# Minibinder substitutions against a Penicillium putative gamma-glutamylcyclotransferase

The target is a putative gamma-glutamylcyclotransferase from Penicillium.

Target sequence: MKLRSAPPGYFFRPEKPPSHTDPFAAPTGPYFFYGTLSDPAMLRDVLGLVTEPQLRPGTITGYECKLWGQYPALLDGPENVVYGAVYHVETEEHGERLASYETDNYRADPCRIKYTDGNEPVDDIGYVFKFVGNVRDLSDGTFDLGTWLRRMKRVAEDSSNVM

Starting binder sequence: MKTKKELLKELKKSLRKVLKENRDAPEAEKDWLVNKFMVLAIKYMRENGLNNKEINEIAKELLKVDREVRKAQRAASGGSSSSSSS

In silico complex, binder last:
């Protein structure tokens, strides 16, 4: 699960139980990822897939990103275009795993997705995790997946380095 | 509570109105407006008790309306610029 000050891979543990109070909390369908879940290996591990999933590149419009610690935090914004990657979630269990990883600080919200790879469908309605935590915890800045992944690799090497 | 048929009819009419009233807006602004419209429409359909399957079916029809209306607006506003850009 995402923790503001720690890599999510070290704290991902139990699956979140199904929500009886919000039938839309963990929907199936296309999910637009703009942060760590854009990485196919990370998404594989969160969903428990055998192989790395295929994602389609796409954009969403009308949002802005801030930072929640080391993670991007999506908010409503005028006319901004956000680039990301789309995965079609096939089961409610996978939707629940995503919601658990994102924690109560993010919520899946509907969005219009435009694909940028020239393949059909050219657009769709899907979901994006928007920040719903305390806005006082946000800072200005940009998220860089490559930098985040290098940090994760260094942390993993330090943890496993017995030599 | 409105039915799936009633919601589809109402939302198509509303989307066409938004696009008509903003005919002269840049394509990027229309994209933003359509995104906002779709988000509100989905929340409205949830309030009327539709499930995700029904909502997704209506949403895909609304996206089709957006594509059709904007294609017609571009054709009406000037084919000469389109032909000159090859």
């Amino acid at each position: 699960m995402k923790l503001r000050s720690a890599p999510p891979g070290y704290f991902f543990r139990p699956e979140k139980p199904p929500s009886h109070t919000d039938p839309f909390a963990a929907p199936t369908g296309p999910y637009f990822f703009y942060g760590t879940l854009s990485d196919p290996a990370m998404l594989r591990d969160v969903l428990g897939l055998v192989t790395e999933p295929q994602l389609r590149p796409g954009t969403i419009t009308g949002y802005e990103c801030k930072l929640w610690g080391q993670y991007p935090a999506l908010l409503d914004g005028p006319e901004n275009v956000v680039y990301g990657a789309v995965y079609h979630v096939e089961t409610e269990e996978h939707g629940e795993r995503l919601a658990s990883y994102e924690t109560d600080n993010y919520r899946a919200d509907p969005c219009r997705i435009k694909y940028t790879d020239g393949n059909e469908p050219v657009d769709d309605i899907g979901y994006v995790f928007k920040f719903v935590g305390n806005v006082r915890d946000l800072s200005d800045g940009t998220f860089d997946l490559g930098t985040w992944l290098r940090r994760m690799k260094r942390v993993a090497e330090d943890s496993s380095n017995v030599m | 509570m409105k039915t799936k048929k009633e919601l589809l009819k109402e939302l198509k009419k509303s989307l066409r109105k938004v696009l008509k009233e903003n005919r002269d807006a840049p394509e990027a602004e229309k994209d933003w407006l359509v995104n906002k419209f779709m988000v509100l429409a989905i929340k409205y359909m949830r309030e009327n008790g539709l499930n995700n399957k029904e909502i997704n079916e209506i949403a895909k029809e609304l996206l089709k309306v957006d594509r059709e209306v904007r294609k017609a607006q571009r054709a009406a506003s000037g084919g000469s610029s389109s032909s000159s850009s090859s």

All structures and binding changes described here are computed predictions rather than experimental observations.

## Helix 2 along the target's strands

Q: In the starting binder, loop residue P26 has no steady target contact, and V34 on helix 2 only grazes target R112. What do P26S and V34F do?

A: Predicted affinity increases, and this variant becomes the baseline. In a shifted pose, F34 lies against target R112 and I125, while S26 brushes target E79. The larger ring probably covers surface that valine cannot reach, though neither substitution is tested alone.

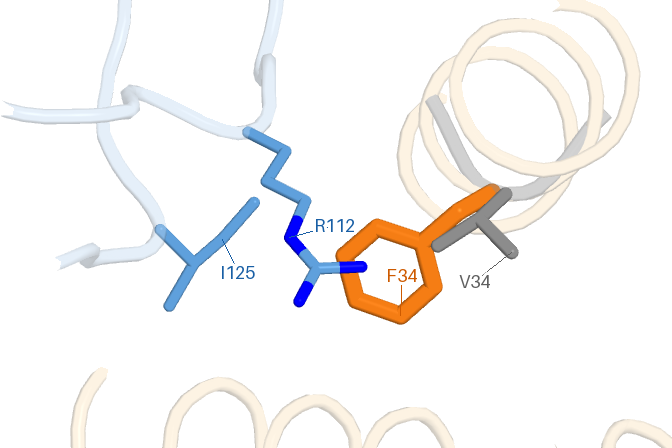
V34F beside target R112 and I125, with the old binder laid onto the new pose, the old side chain gray, the new one orange and target residues blue. Here and below, any dashes link polar atoms that lie close in one sampled model; the text goes by what most predictions agree on, which may be fewer bonds.

Q: Binder N35 hydrogen-bonds to the backbone of target T61 and R112 and touches C111, while binder M38 rests on target P110 and I125. How do N35E and M38D fare?

A: The variant is predicted to bind far worse than the baseline. The pose shifts, E35 trades the backbone bonds for a salt bridge with target R112, and D38 makes only glancing contact. A new charge pair apparently cannot repay the lost hydrogen bonds and nonpolar packing.

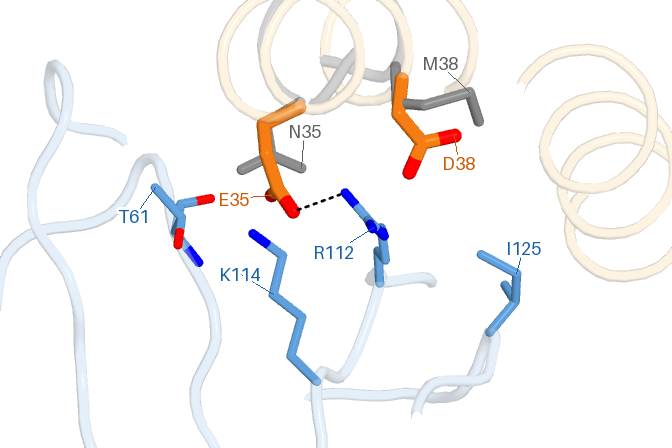
N35E and M38D near target T61, R112, K114 and I125, with the old binder laid onto the new pose.

Q: Binder S26 brushes target E79, and binder V39 sits against target F24, D109 and P110. What follows from S26P with V39K?

A: Predicted affinity decreases. The restored proline has no steady contact, while K39 pairs with target D109 but comes close to target K130. That repulsion may offset the salt bridge, although the loop substitution could also contribute.

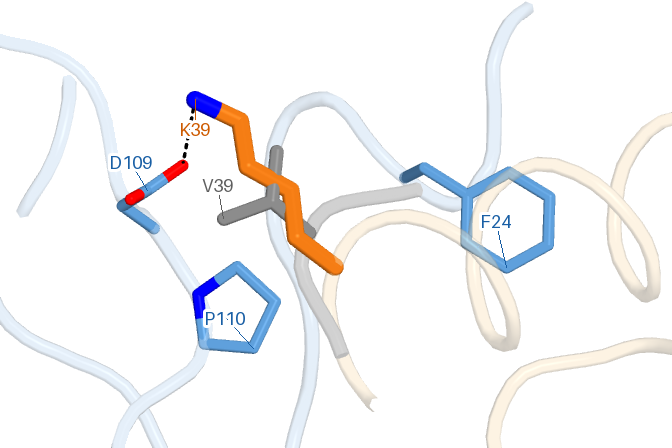
V39K with target F24, D109 and P110.

Q: Binder E29 lies near the like-charged target E79, binder N35 bonds to the target backbone, and binder M38 covers target P110 and I125. What is expected of E29H, N35L and M38V?

A: They are expected to reduce affinity greatly. H29 makes no lasting contact, L35 keeps only the packing against target C111, and V38 scarcely reaches target I125. Leucine's side chain cannot form hydrogen bonds and valine is shorter than methionine, so both plausibly contribute.

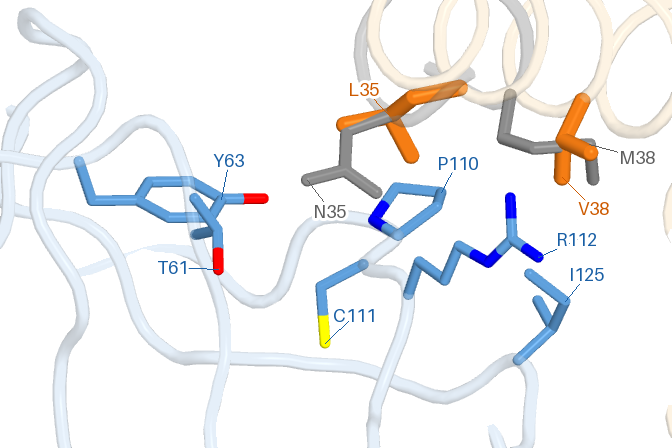
N35L and M38V among target T61, P110, C111, R112 and I125.

Q: Binder A28 touches target E79, binder W32 lies on target G62 and P78, and binder N35 holds the target backbone. How does a variant with A28H, W32Y and N35Y compare?

A: It is predicted to bind much worse. H28 grazes target T61 and Y32 has no steady partner. Y35 touches target Y63 and hydrogen-bonds to target D76 and K130, but these side-chain bonds may be a poor exchange for the backbone bonds of the compact asparagine.

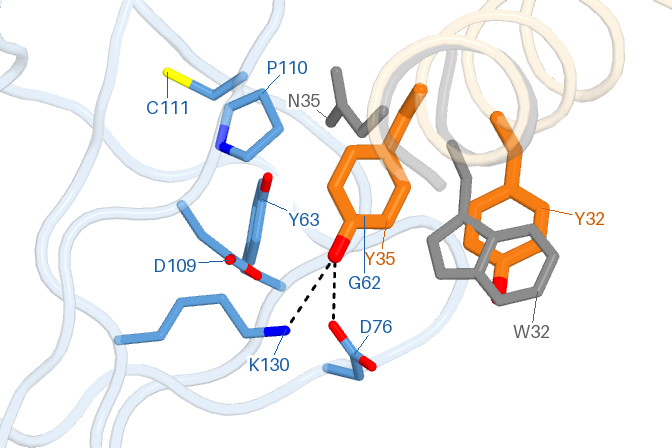
N35Y and W32Y near target G62, Y63, D76 and K130.

Q: Binder A28 meets target E79, binder W32 meets target G62 and P78, and binder R46 touches target P23 and bonds to its backbone. What happens with A28N, W32R and R46L?

A: The trio is expected to enhance affinity and joins S26 and F34 in the new baseline. N28 reaches target T61 as well as E79, R32 keeps the tryptophan's partners, and L46 settles on target F24. On helix 3, binder N52 gains hydrogen bonds to target T28. Leucine plausibly suits the aromatic F24, but the credit cannot be divided among the three.

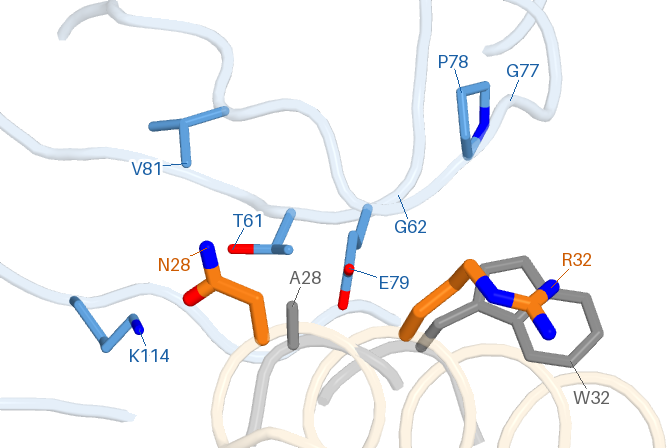
W32R and A28N with target T61, G62, P78 and E79.

## The charged patch around target R112

Q: Binder D31 touches target T61 and forms salt bridges with target R112 and K114. On helix 3, I55 contacts target F24, and R67 pairs with target D123 near target R112. What do D31K, I55L and R67H do?

A: Predicted affinity decreases sharply, and the binder can no longer be placed with confidence. No new contacts can be read, but a lysine facing two positive target residues is a likely source of repulsion.

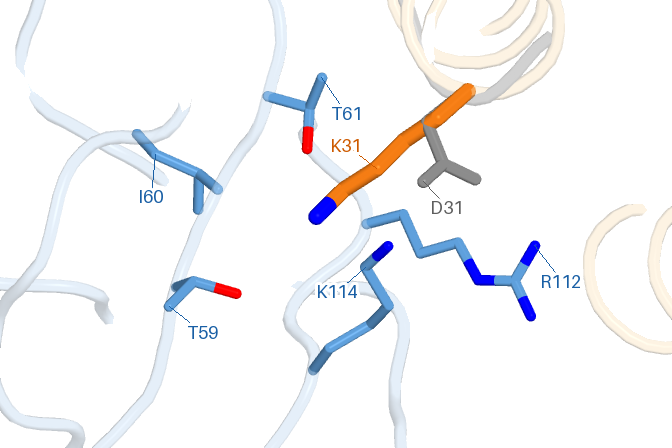
D31K laid onto the earlier design's pose, near target T61, R112 and K114.

Q: Binder D31 and D66 both pair with target R112, while binder N52 touches target F24 and P27 and hydrogen-bonds to target T28. How do D31E, N52L and D66E fare?

A: This variant is predicted to bind far worse. In a shifted pose, E31 keeps its salt bridges, L52 moves to target P110, and E66 loses steady contact. Giving up the bonds to target T28 and the salt bridge from position 66 may both matter. Keeping a charge does not guarantee keeping its partner.

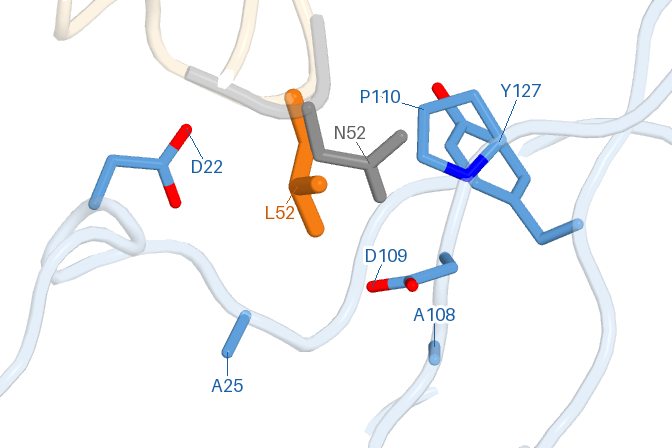
N52L near target D109, P110 and Y127, with the old binder laid onto the new pose.

Q: On helix 3, K60 pairs with target D124, and L63 nestles against target R112, D124 and I125. What follows from K60E and L63S?

A: A large decrease in predicted affinity follows, with no reliable pose. Glutamate would probably repel target D124, and serine is likely too small and polar to fill the leucine's place.

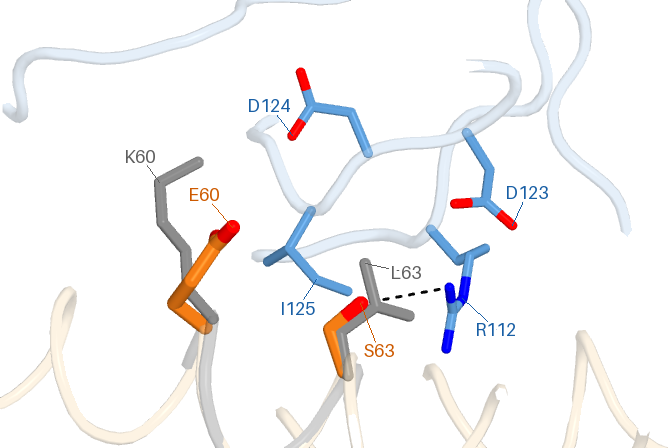
L63S and K60E with target R112, D123, D124 and I125.

Q: On helix 2, F34 covers target R112 and I125, and K36 forms a salt bridge with target D76. What is the effect of F34E and K36E?

A: The pair is expected to reduce affinity. E34 gains a salt bridge with target R112 but leaves I125, and E36 has no steady contact. The new charge pair seems insufficient to replace the ring's packing and the link to target D76.

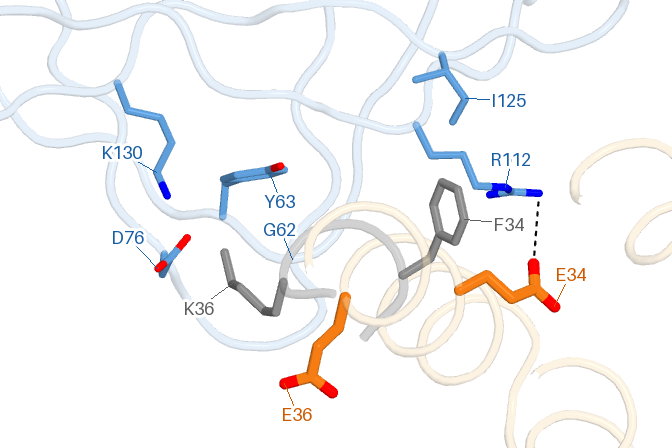
F34E and K36E near target D76, R112 and I125.

## The centre and rim of the interface

Q: Binder N35 hydrogen-bonds to target Y63 as well as the target backbone, and A59 on helix 3 sits against target I125. How do N35F and A59W compare with the baseline?

A: Predicted affinity decreases greatly, and no trustworthy pose emerges. Phenylalanine cannot supply the amide's hydrogen bonds, and tryptophan may not fit where alanine does.

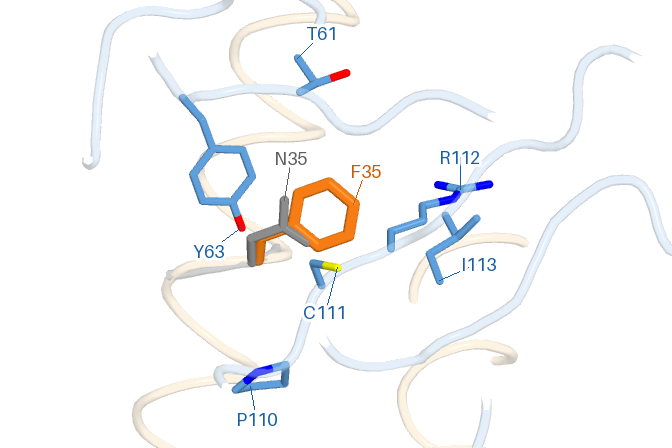
N35F laid onto the earlier design's pose, among target T61, Y63, C111 and R112.

Q: Binder N28 touches target T61 and E79, binder L46 rests on target F24, and binder R70 lies near the like-charged target R112. What do N28I, L46E and R70K do?

A: The variant is predicted to bind worse. I28 retains target E79 but loses T61, E46 still meets target F24, and K70 remains near target R112. The lost contact and a charge placed against an aromatic ring are both plausible costs.

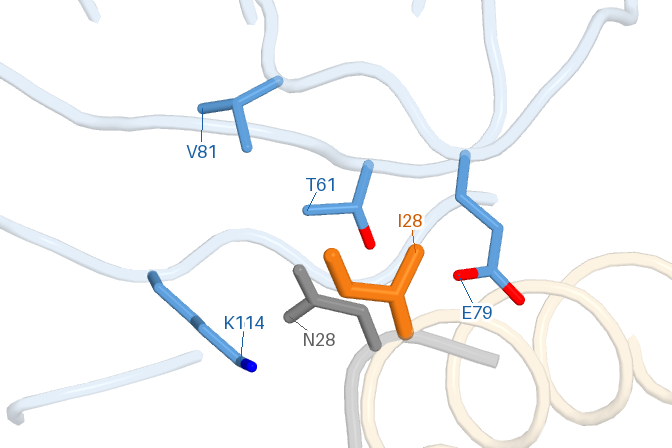
N28I with target T61, E79, V81 and K114.

Q: Binder K36 and K60 form salt bridges with target D76 and D124, respectively. What happens with K36R and K60R?

A: Predicted affinity is essentially unchanged, so the baseline keeps its lysines. Both salt bridges persist, R36 adds hydrogen bonds to the backbone of target G62 and G77, and R60 touches target I125. Binder S26 and E29 lose their bonds to target E79, which may cancel those gains.

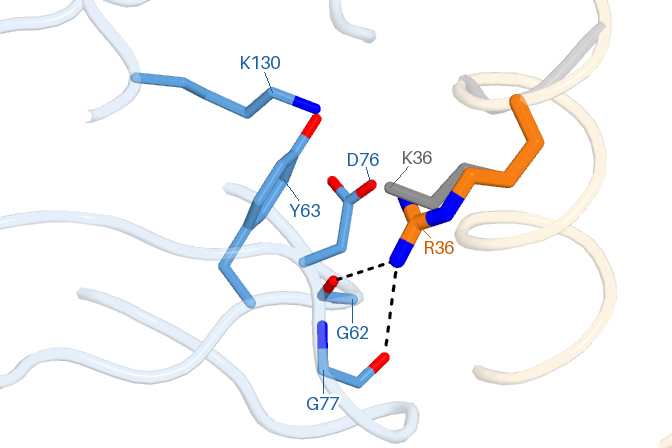
K36R beside target G62, D76 and G77.

Q: Binder N28 contacts target T61 and E79. On helix 3, I55 contacts target F24, and N56 hydrogen-bonds to target Y127 and the backbone of target T28. What is expected of N28K, I55W and N56H?

A: They are expected to reduce affinity substantially. K28 touches only target E79, W55 spans target F24 and Y127, and H56 bonds to the backbone of target I125. Binder positions 52 and 56 both lose their bonds to the target T28 backbone, suggesting that the added bulk disturbs the fit against this loop.

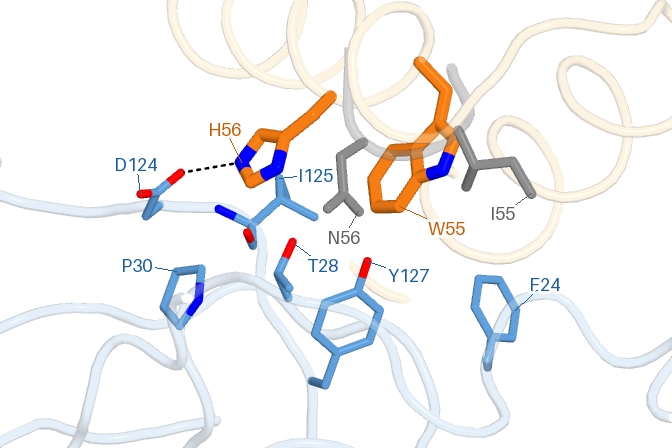
N56H and I55W near target F24, T28, I125 and Y127.

Q: Binder E29 makes a backbone hydrogen bond with target E79 despite their like charges, binder K36 pairs with target D76, and binder R70 sits near target R112. How do E29K, K36Y and R70Y fare?

A: The variant is predicted to bind much worse, and its placement is uncertain. Removing like-charge pairs is evidently not enough here. Losing the salt bridge to target D76 may contribute, but there are no contacts to confirm it.

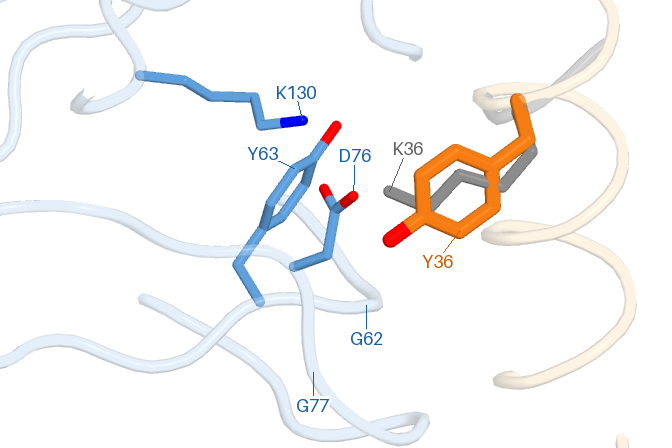
K36Y laid onto the earlier design's pose, near target Y63, D76 and K130.

## Both helices around target P110 and I125

Q: Binder N28 touches target T61 and E79, I42 on helix 2 lies on target F24 and P110, and binder L63 meets target R112, D124 and I125. What follows from N28R, I42M and L63K?

A: Predicted affinity decreases, and the binder adopts a different pose. R28 pairs with target D104 near target R107, M42 moves to target R112 and I125, and K63 has no steady contact. Replacing a well-packed leucine with a charge may help unsettle the earlier arrangement.

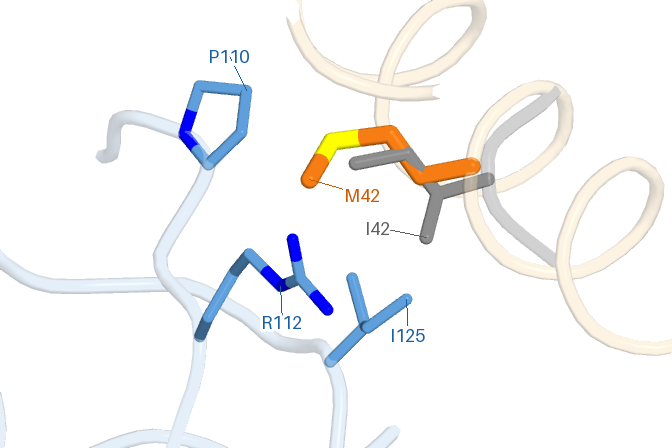
I42M with target P110, R112 and I125, with the old binder laid onto the new pose.

Q: Binder N35 bonds to the target's backbone and Y63, binder A59 touches target I125, and binder R67 pairs with target D123. What do N35D, A59V and R67Q do?

A: Together they are expected to reduce affinity sharply, leaving no dependable pose. Aspartate resembles asparagine in shape, but its side chain cannot donate a hydrogen bond. Crowding by valine and the loss of the salt bridge to target D123 could also contribute.

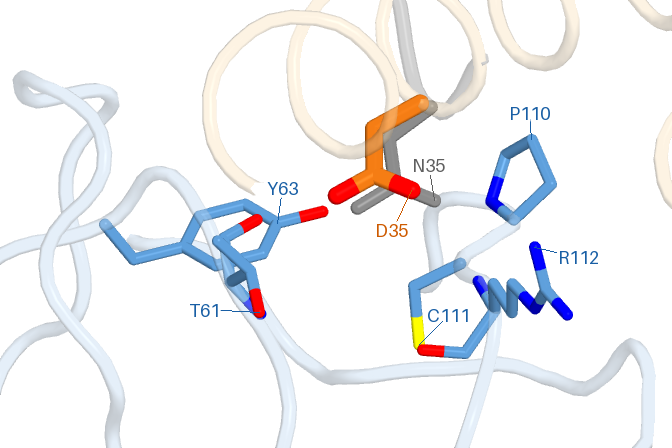
N35D laid onto the earlier design's pose, among target T61, Y63, C111 and R112.

Q: Binder M38 and V39 both rest on target P110, and binder N56 bonds to target T28 and Y127. How does a variant with M38W, V39Y and N56M compare?

A: It is predicted to bind far worse. The pose shifts, W38 covers target P110 and I125, Y39 skims target D76, and M56 spreads over target P110, I125, G126 and Y127. The extra packing seems not to compensate for the lost hydrogen bonds and for binder S26 and N28 leaving target E79.

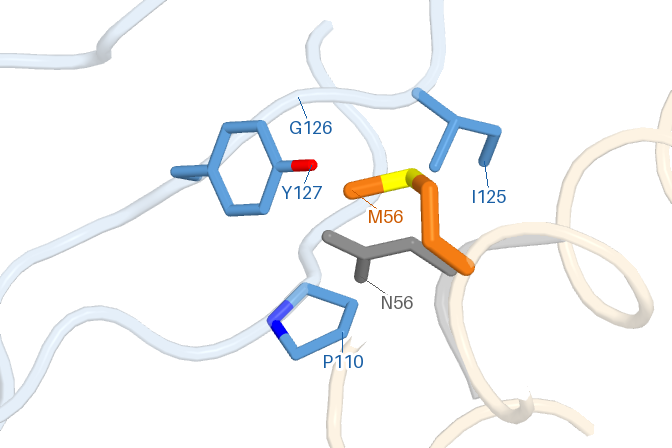
N56M near target P110, I125, G126 and Y127, with the old binder laid onto the new pose.

## The whole interface

The best design carries P26S, A28N, W32R, V34F and R46L. It is predicted to bind far better than the starting binder, and its interface is modelled with confidence.

Final binder sequence: MKTKKELLKELKKSLRKVLKENRDASENEKDRLFNKFMVLAIKYMLENGLNNKEINEIAKELLKVDREVRKAQRAASGGSSSSSSS

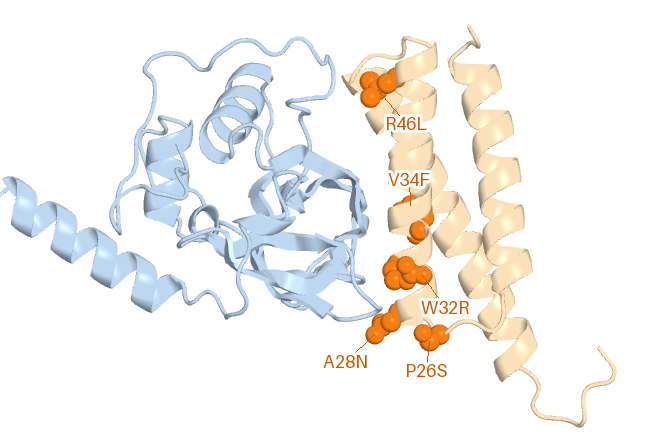
The final complex, with the target pale blue, the binder pale orange and side chains that differ from the start as orange spheres.

The predictions favor a nonpolar core over target F24, P110 and I125. The binder supplies it with an aromatic ring at 34, medium-sized nonpolar side chains at 38, 39, 42, 46, 55 and 63, and a small one at 59. Asparagines at binder positions 35, 52 and 56 anchor the helices to the target backbone, and every variant that replaces one is predicted to bind far worse, though always with other substitutions present.

Around that core, the predictions favor complementary charges: binder D31 facing target R112 and K114, binder D66 facing target R112, lysine or arginine at binder 36 and 60 facing target D76 and D124, and binder R67 facing target D123. Polar binder residues S26, N28 and R32 line the edge by target P78 and E79. The predictions argue against reversing those charge pairs, putting charges into the core, crowding snug positions with large rings, and trading backbone hydrogen bonds for extra packing or a new salt bridge.